User: What chemical problem does this site pose? The target is a PD(D/E)XK endonuclease domain-containing protein from Paenibacillus apiarius, and the binder is a nanobody, numbered sequentially.

Target: MSLSQELQIGKAGEHLVCCDLITKGISAFLADQGLPYDVVIDDGVVGLKRVSVKTCTKKGSYGKAKEVYRFSLRSAKGACRAIRADSIDYVAFVFLDRRSVEYLPVSEITSPDGFLKQCIDFKSEGGTKYVIGKFSTI

Starting binder: EVQLVESGGGLVQAGGSLRLFCAASGFTSPIYVDAWLRQAPGKRREWVALIISSGSTYYADSVKDRFTISRDNAKNTVSLQMNSLKPEDTAIYFCARLGPRSPALWGQGTQVTVSS

Backbone model:
């Protein structure tokens, strides 16, 4: 079932984020359904932080954007246009085919209107703002 | 305006018990994450216990089996039962609440001092 597959892929991403953070010495906990964030972490510096997890399974091409991992940040899981910049602290970008995660603070992915950007494209190498490997730590 | 107020701290002998309370006011969201954190002199603030809306609880290894976090939704309070207290539990204890649309909220803290 394709809906069930999408839910399981999202769960896989959330568990991979927890695994990645815990192995780096950062406490991480799954949050309840219905929140705009999926994981709560203790960053050891300021306190508890809210993390939204976005999972991409493979590269794709989208018009002029060739061979990118595209993440939609405003998809309607639990809210229309509703991931406001003030409801999360970080977005974790999961590259499931690579078993890797990149972390960006919400301030790096907010549009001038105060909402998260519509989408973010990552590449393996330079030529874009978002490059895999550059944001591997929180 | 939302406020968190901690209470129940004090001086206790090693091996004793205390119960901390966190009262939330002005808050109406039914979905949130509640936590207790502590900060000892000269140390970083560290999480101690966490309870999510589903009722699942998590504890730092240093307090597991000695501390219990619980929530009373009718009174809009979160509590921390601390048993078998040790001098290393001496700290200022803070409660925090993470809601769906607000940043983490912190109280002023309550001092717990455990004498040997």
């Amino acid at each position: 079932m394709s809906l069930s597959q999408e839910l399981q892929i999202g769960k896989a991403g959330e568990h991979l984020v927890c695994c990645d953070l815990i192995t780096k010495g950062i406490s991480a906990f799954l949050a309840d359904q219905g929140l705009p964030y999926d994981v709560v972490i203790d960053d050891g510096v300021v306190g508890l932080k809210r993390v939204s997890v976005k999972t991409c399974t493979k590269k794709g091409s989208y018009g002029k954007a060739k061979e990118v991992y595209r993440f939609s940040l405003r998809s309607a899981k639990g809210a229309c246009r509703a991931i406001r910049a003030d409801s999360i602290d970080y977005v974790a970008f999961v590259f499931l085919d690579r078993r890797s995660v990149e972390y960006l603070p919400v301030s790096e992915i907010t549009s001038p209107d105060g909402f998260l950007k519509q989408c973010i494209d990552f590449k393996s190498e330079g030529g874009t703002k978002y490059v895999i490997g550059k944001f591997s730590t929180i | 305006e939302v406020q968190l107020v901690e209470s129940g701290g004090g001086l206790v002998q090693a091996g004793g018990s205390l119960r901390l309370f966190c009262a939330a006011s002005g808050f109406t969201s039914p979905i949130y994450v509640d936590a207790w954190l502590r900060q000892a002199p000269g140390k970083r603030r560290e999480w101690v216990a966490l309870i999510i809306s589903s009722g699942s609880t998590y504890y730092a290894d240093s307090v597991k089996d000695r501390f219990t976090i619980s929530r009373d939704n009718a009174k809009n309070t979160v509590s921390l039962q601390m048993n078998s207290l040790k001098p290393e539990d001496t700290a200022i204890y803070f409660c925090a609440r993470l809601g769906p649309r607000s940043p983490a909220l912190w109280g002023q803290g309550t001092q717990v001092t455990v004498s040997s």

Expert: The binder must cover greasy side chains, including the target's Phe29, Leu35 and Leu48, while accommodating its charged Asp32 and Arg50. All structures and outcomes here are computed, not measured.

User: Is complex formation favoured by swapping the binder's isoleucine 52 to arginine and tyrosine 58 to leucine?

Expert: It is predicted to be disfavoured. Ile52 lies against the target's Asp32, and Tyr58 against its Phe29. Arginine could pair with aspartate, but the variant has no reliable pose to show it.

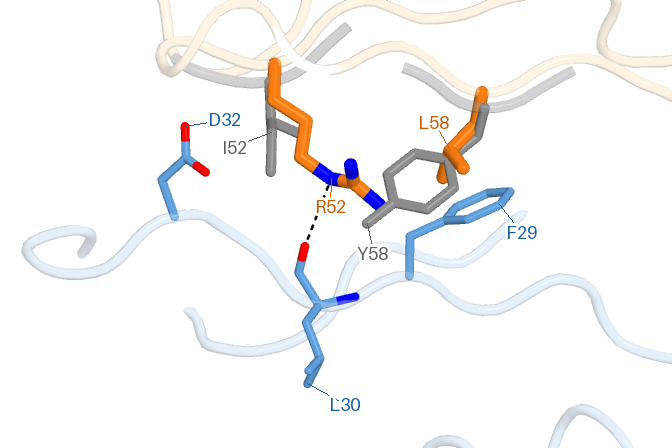
Isoleucine 52 to arginine and tyrosine 58 to leucine near target Phe29 and Asp32, with old side chains gray, new ones orange and target residues blue. Each close-up shows one of several predicted models, with close polar atoms joined by dashes; the text counts only contacts that most of the models share.

User: Are leucine 98 to alanine and glycine 99 to aspartate, in CDR3, likely to make the binder stickier?

Expert: No, likely far less sticky. Leu98 meets the target's Leu48 and makes a backbone hydrogen bond to its Tyr37. No pose is dependable, but alanine may leave a cavity, and aspartate may crowd the backbone.

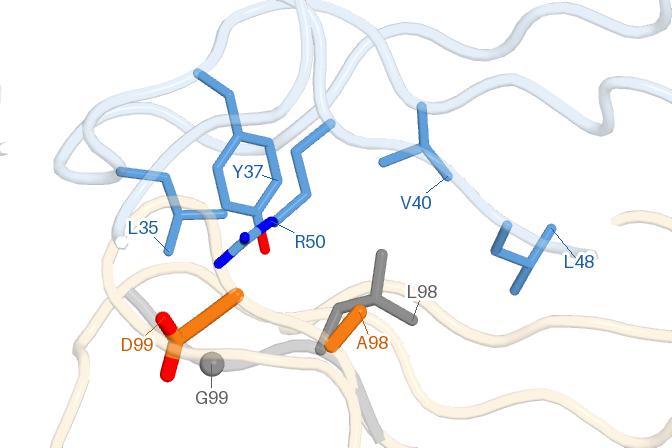
Leucine 98 to alanine and glycine 99 to aspartate, overlaid on the earlier pose near target Tyr37 and Leu48.

User: Is binding worse or better with isoleucine 52 to threonine and leucine 98 to alanine?

Expert: Much worse, by prediction, with no settled pose. Both swaps remove greasy surface, against the target's Asp32 and Leu48 respectively. Ala98 is a recurring suspect, though never tested alone.

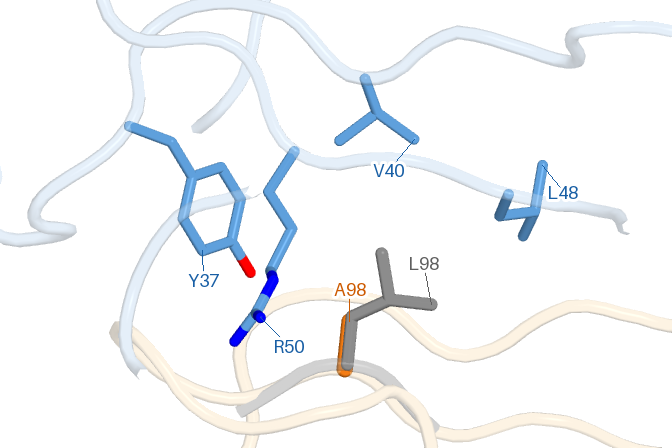
Leucine 98 to alanine, overlaid on the earlier pose near target Val40 and Leu48.

User: Are isoleucine 31 to asparagine and arginine 101 to threonine tolerated without loss of affinity?

Expert: Yes, and predicted affinity even improves. In CDR1, Asn31 keeps contact with the target's Leu35 but gives up Gly34. Arg101 sits near the target's Arg84, so neutral threonine plausibly relieves repulsion. The binder's Leu37 also gains contact with target Leu48. Both swaps enter the best design so far.

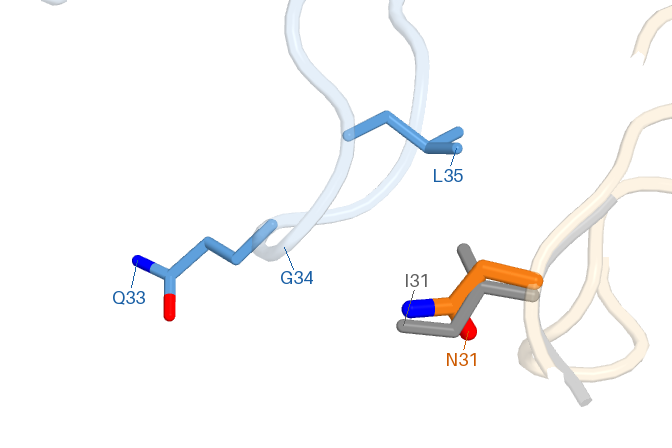
Isoleucine 31 to asparagine beside target Gly34 and Leu35.

User: Do leucine 98 to histidine and threonine 101 to tyrosine favour the complex?

Expert: They strongly disfavour it in the model, leaving no trustworthy pose. Leu98 now nestles against the target's Val40, Leu48 and Arg50, a patch that may suit polar histidine poorly. Tyrosine adds bulk where Thr101 only grazes the target.

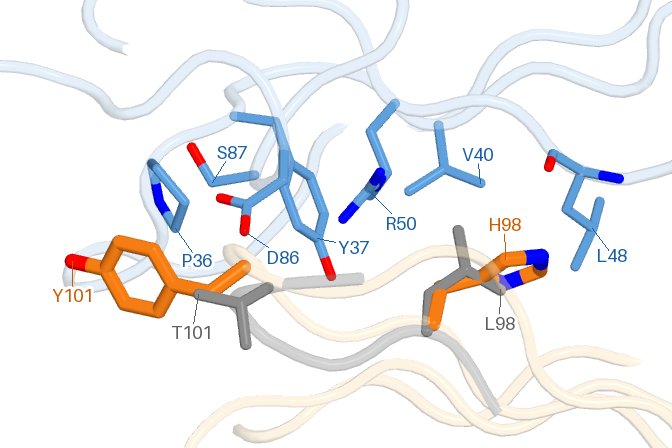
Leucine 98 to histidine and threonine 101 to tyrosine, overlaid on the earlier pose near target Leu48, Arg50 and Asp86.

User: Would proline 100 to glutamate and proline 103 to tyrosine make it stickier?

Expert: No, likely much less sticky. Pro100 rests on the target's Leu35 and Pro36, while Pro103 skims its Arg50. The new pose is uncertain, but losing two rigid prolines may loosen CDR3.

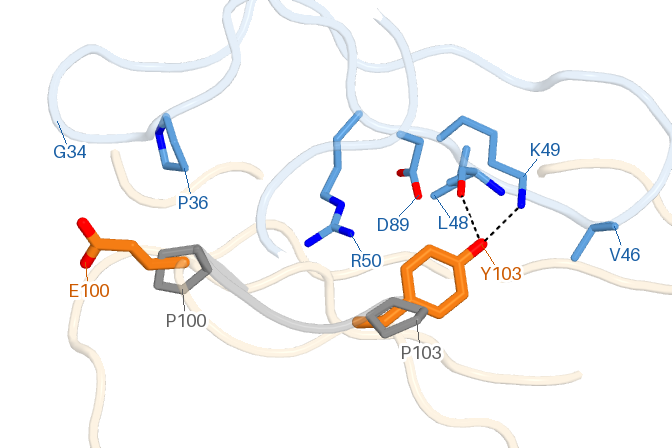
Proline 100 to glutamate and proline 103 to tyrosine near target Pro36 and Arg50.

User: Is binding better or worse with isoleucine 52 to tyrosine and serine 102 to glutamine?

Expert: Far worse, as modelled. Ile52 touches the target's Asp32, and Ser102 has a backbone hydrogen bond to its Arg50. Both replacements are larger and might crowd these contacts, though no convincing pose emerges.

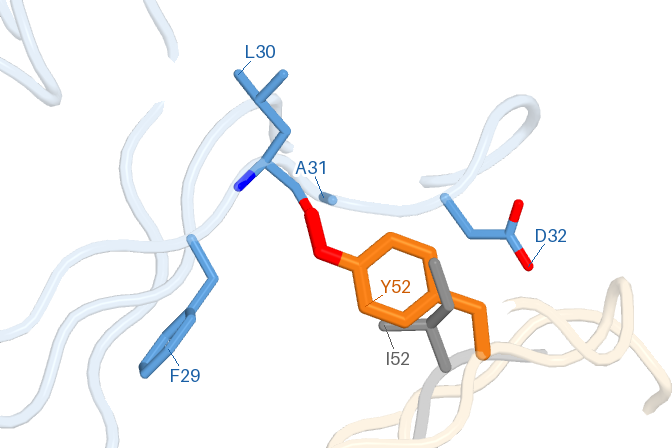
Isoleucine 52 to tyrosine near target Ala31 and Asp32.

User: Does affinity survive valine 33 to leucine and serine 54 to histidine?

Expert: No, much predicted affinity is lost, and the pose is unresolved. Val33 only brushes the target's Leu35, Tyr37 and Val40. Ser54 hydrogen-bonds to target Asp32 through backbone and side chain, an arrangement an imidazole ring may disturb.

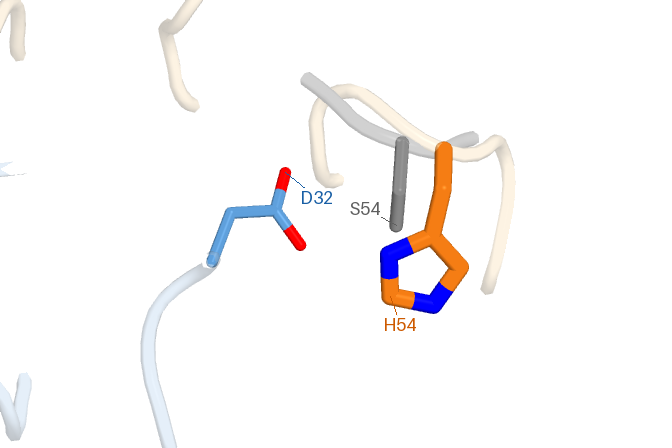
Serine 54 to histidine beside target Asp32.

User: Is the complex favoured by valine 33 to isoleucine and alanine 104 to isoleucine?

Expert: Favoured, the model predicts. Glancing contacts become real packing: Ile33 against the target's Ala31 and Leu35, and Ile104 against its Leu48 and Arg50. Filling these gaps seems to outweigh contacts lost by the binder's Pro100 and Trp106. Both swaps carry forward.

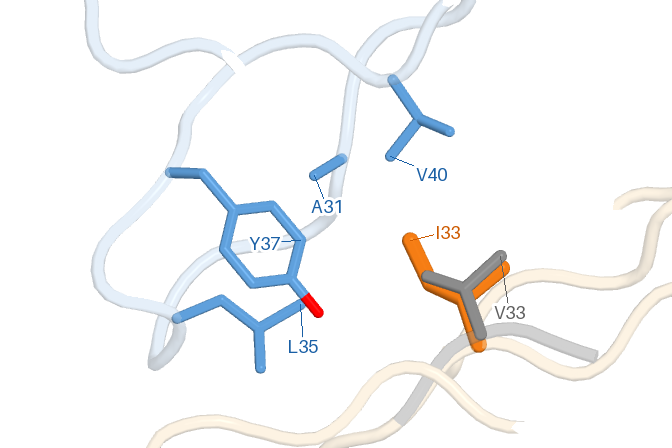
Valine 33 to isoleucine near target Ala31 and Leu35.

User: Are asparagine 31 to tyrosine and glycine 99 to phenylalanine likely to add stickiness?

Expert: No, the binder is likely far less sticky. Tyr31 adds contact with the target's Gln33, and Phe99 keeps glycine's backbone bond to target Tyr37, but the binder's Leu98 loses its own. Backbone strain is possible, though the contacts hardly explain so large a drop.

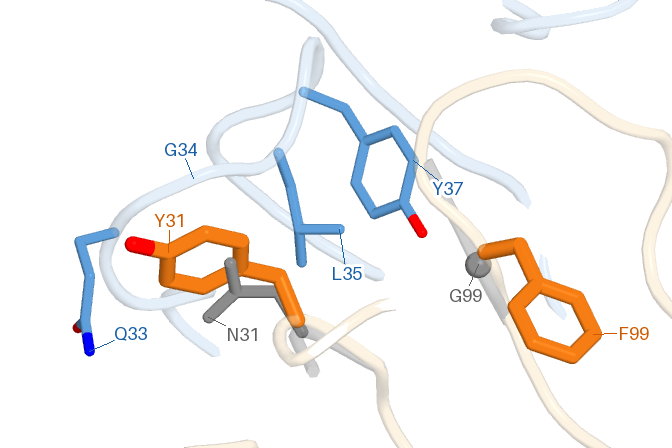
Asparagine 31 to tyrosine and glycine 99 to phenylalanine near target Gln33 and Tyr37.

User: Is binding worse or better with isoleucine 33 to leucine and serine 102 to valine?

Expert: Much worse, in the prediction. Leu33 trades the target's Ala31 and Leu35 for Val40. Val102 keeps the backbone bond to target Arg50, but the binder's Gly99 loses its bond to target Tyr37. Branching at 33 may matter as much as size.

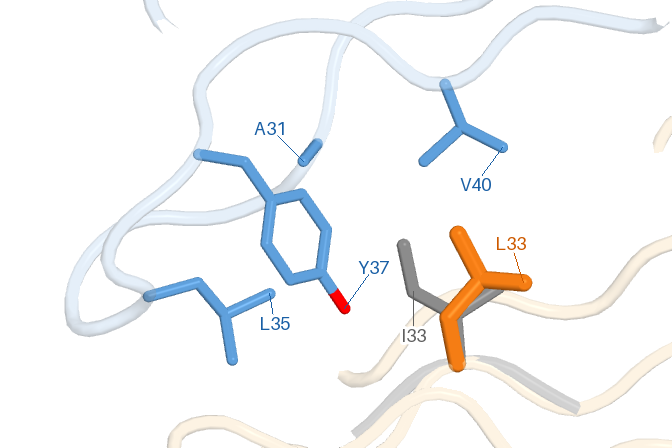
Isoleucine 33 to leucine among target Ala31, Leu35 and Val40.

User: Are isoleucine 33 to valine and isoleucine 104 to valine tolerated?

Expert: No, predicted affinity falls sharply. Each side chain loses just one carbon, yet Val33 merely grazes the target's Ala31 and Leu35, and Val104 its Leu48. Valine appears too short at one or both positions.

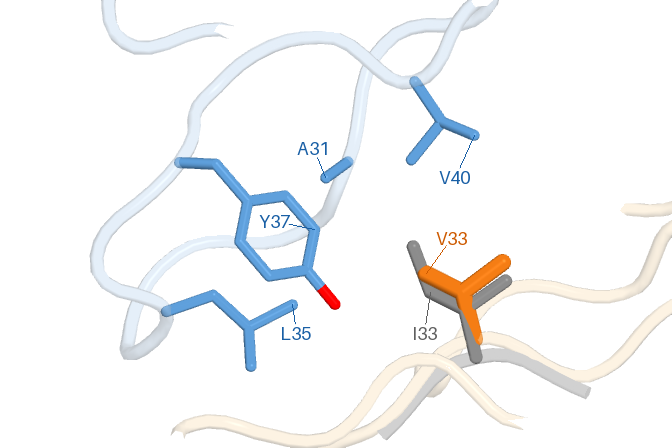
Isoleucine 33 to valine near target Ala31 and Leu35.

User: Do tyrosine 32 to phenylalanine and isoleucine 33 to tyrosine favour complex formation?

Expert: They are predicted to disfavour it heavily, with no credible pose. Tyr32 has only slight contact with the target's Leu35. A ring at 33 may overfill the space isoleucine occupies beside target Ala31 and Leu35.

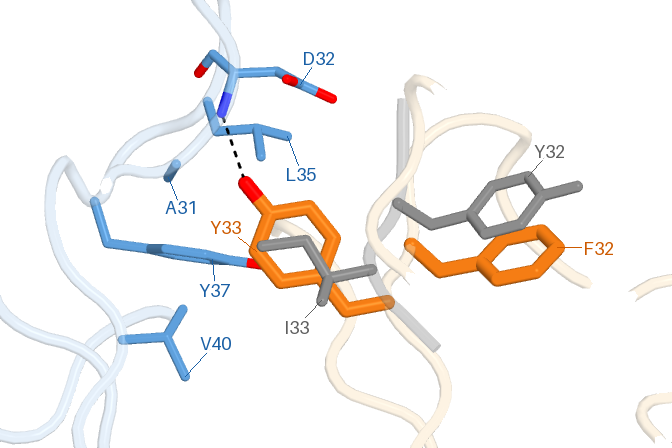
Tyrosine 32 to phenylalanine and isoleucine 33 to tyrosine near target Ala31 and Leu35.

User: Would leucine 50 to threonine and isoleucine 52 to leucine, in CDR2, make it stickier?

Expert: Yes, likely stickier. Thr50 settles against the target's Phe29, which Leu50 by now only brushes, and Leu52 reaches target Ala31 as well as Asp32. The binder's Ile33 gains target Phe29 and Tyr37, and its Asn31 hydrogen-bonds to the target's Gln33 backbone. The smaller threonine may let the surfaces close up. Both swaps join the best design so far.

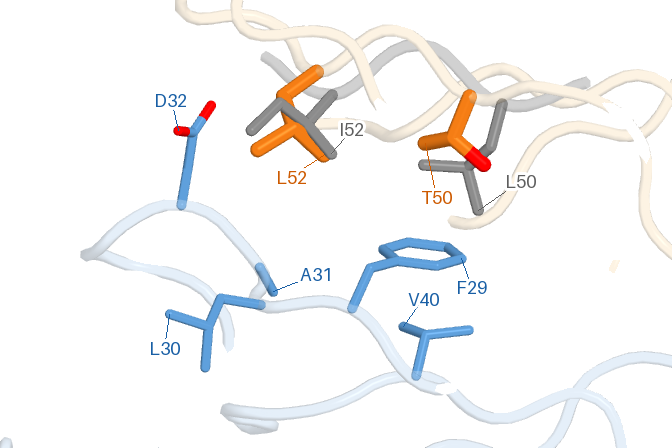
Leucine 50 to threonine and isoleucine 52 to leucine near target Phe29, Ala31 and Asp32.

User: Is binding better or worse with serine 29 to phenylalanine and serine 102 to aspartate?

Expert: Neither; it is predicted to stay about the same. Binder position 29 makes no lasting contact either way. Where Ser102 now only skims the target's Arg50, Asp102 forms a salt bridge, plus a backbone bond to target Asp86. Shedding water and approaching that aspartate may offset the gain. Neither swap is kept.

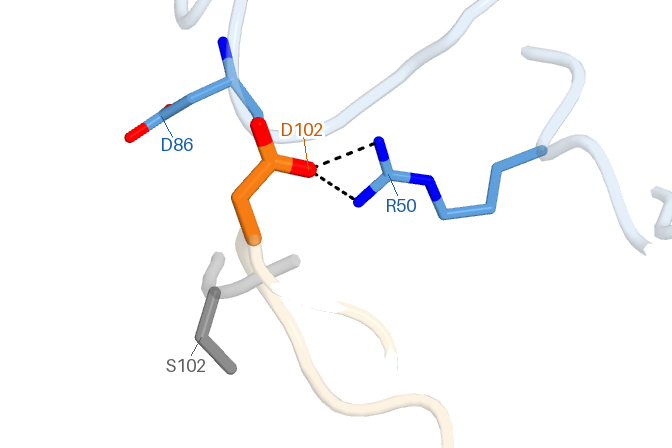
Serine 102 to aspartate beside target Arg50 and Asp86.

User: Are serine 54 to histidine and tyrosine 58 to phenylalanine tolerated?

Expert: No, the predicted affinity loss is large. His54 keeps a side-chain bond to the target's Asp32 but loses the backbone one. Phe58 still meets target Phe29 but lacks the hydroxyl that bonds to the target's Leu30 backbone. Either loss could matter.

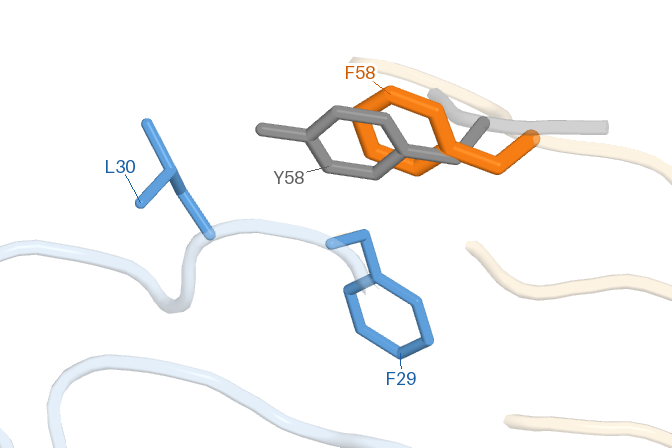
Tyrosine 58 to phenylalanine beside target Phe29 and Leu30.

User: Is the complex favoured by threonine 50 to isoleucine and leucine 98 to phenylalanine?

Expert: It is strongly disfavoured in the model. Both retain their target partners, and Phe98 even adds a backbone bond to target Tyr37. However, the binder's Trp47 loses its bond to target Asp42, and its Ile33 and Leu52 lose packing. The added bulk may wedge the surfaces apart.

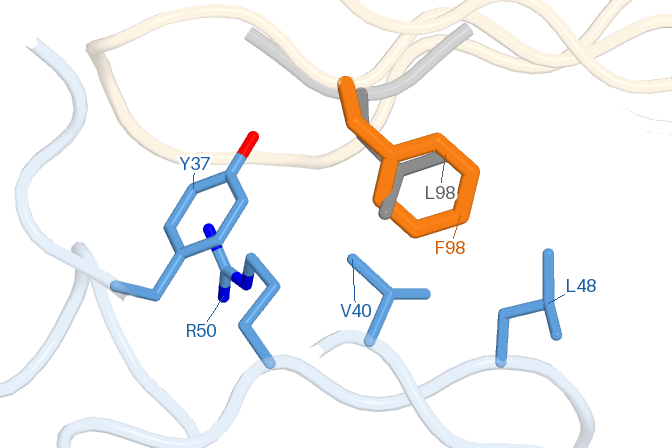
Leucine 98 to phenylalanine among target Val40, Leu48 and Arg50.

User: Are serine 54 to tyrosine and threonine 101 to phenylalanine likely to make it stickier?

Expert: No, likely less sticky. Tyr54 keeps the backbone bond to the target's Asp32 but replaces serine's side-chain bond with packing. Phe101, like threonine, scarcely meets the target, and the binder's Ile33 loses target Phe29 and Tyr37.

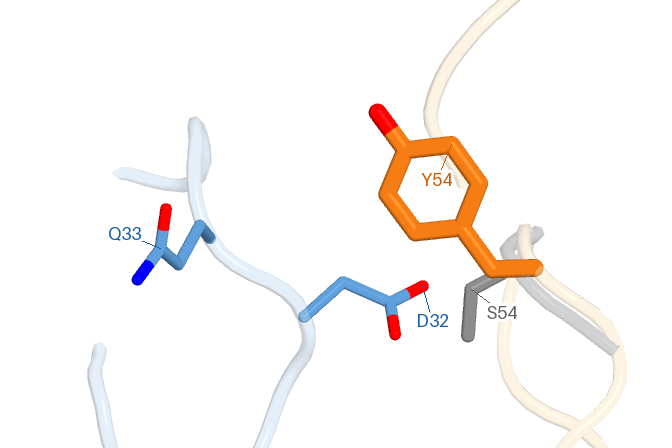
Serine 54 to tyrosine beside target Asp32 and Gln33.

User: Which design comes out best, and what does this target want?

Expert: The best carries Asn31, Ile33, Thr50, Leu52, Thr101 and Ile104. It is predicted to bind far better than the start, with a confidently modelled interface.

Final binder: EVQLVESGGGLVQAGGSLRLFCAASGFTSPNYIDAWLRQAPGKRREWVATILSSGSTYYADSVKDRFTISRDNAKNTVSLQMNSLKPEDTAIYFCARLGPTSPILWGQGTQVTVSS

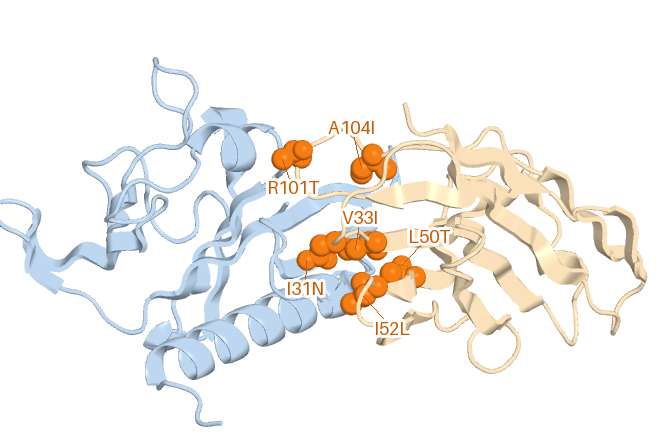
The final complex, with the target pale blue, the binder pale orange and side chains that differ from the start as orange spheres.

The predictions favour closely fitted aliphatic side chains: Ile33 against the target's Phe29, Ala31, Leu35 and Tyr37, Leu52 against its Ala31 and Asp32, and Leu98 and Ile104 against its Leu48. The binder's Trp47, small Thr50 and Tyr58 cover the target's Phe29.

They also favour keeping hydrogen bonds from Ser53 and Ser54 to target Asp32, and from Asn31, Tyr58 and Gly99 to target Gln33, Leu30 and Tyr37, with Pro100 retained and a small neutral residue at 101.

Because swaps come in pairs, individual credit is uncertain. Still, the predictions argue against rings at binder positions 33, 54, 98 and 99, shrinking the aliphatic core, and placing positive charge near the target's Arg84.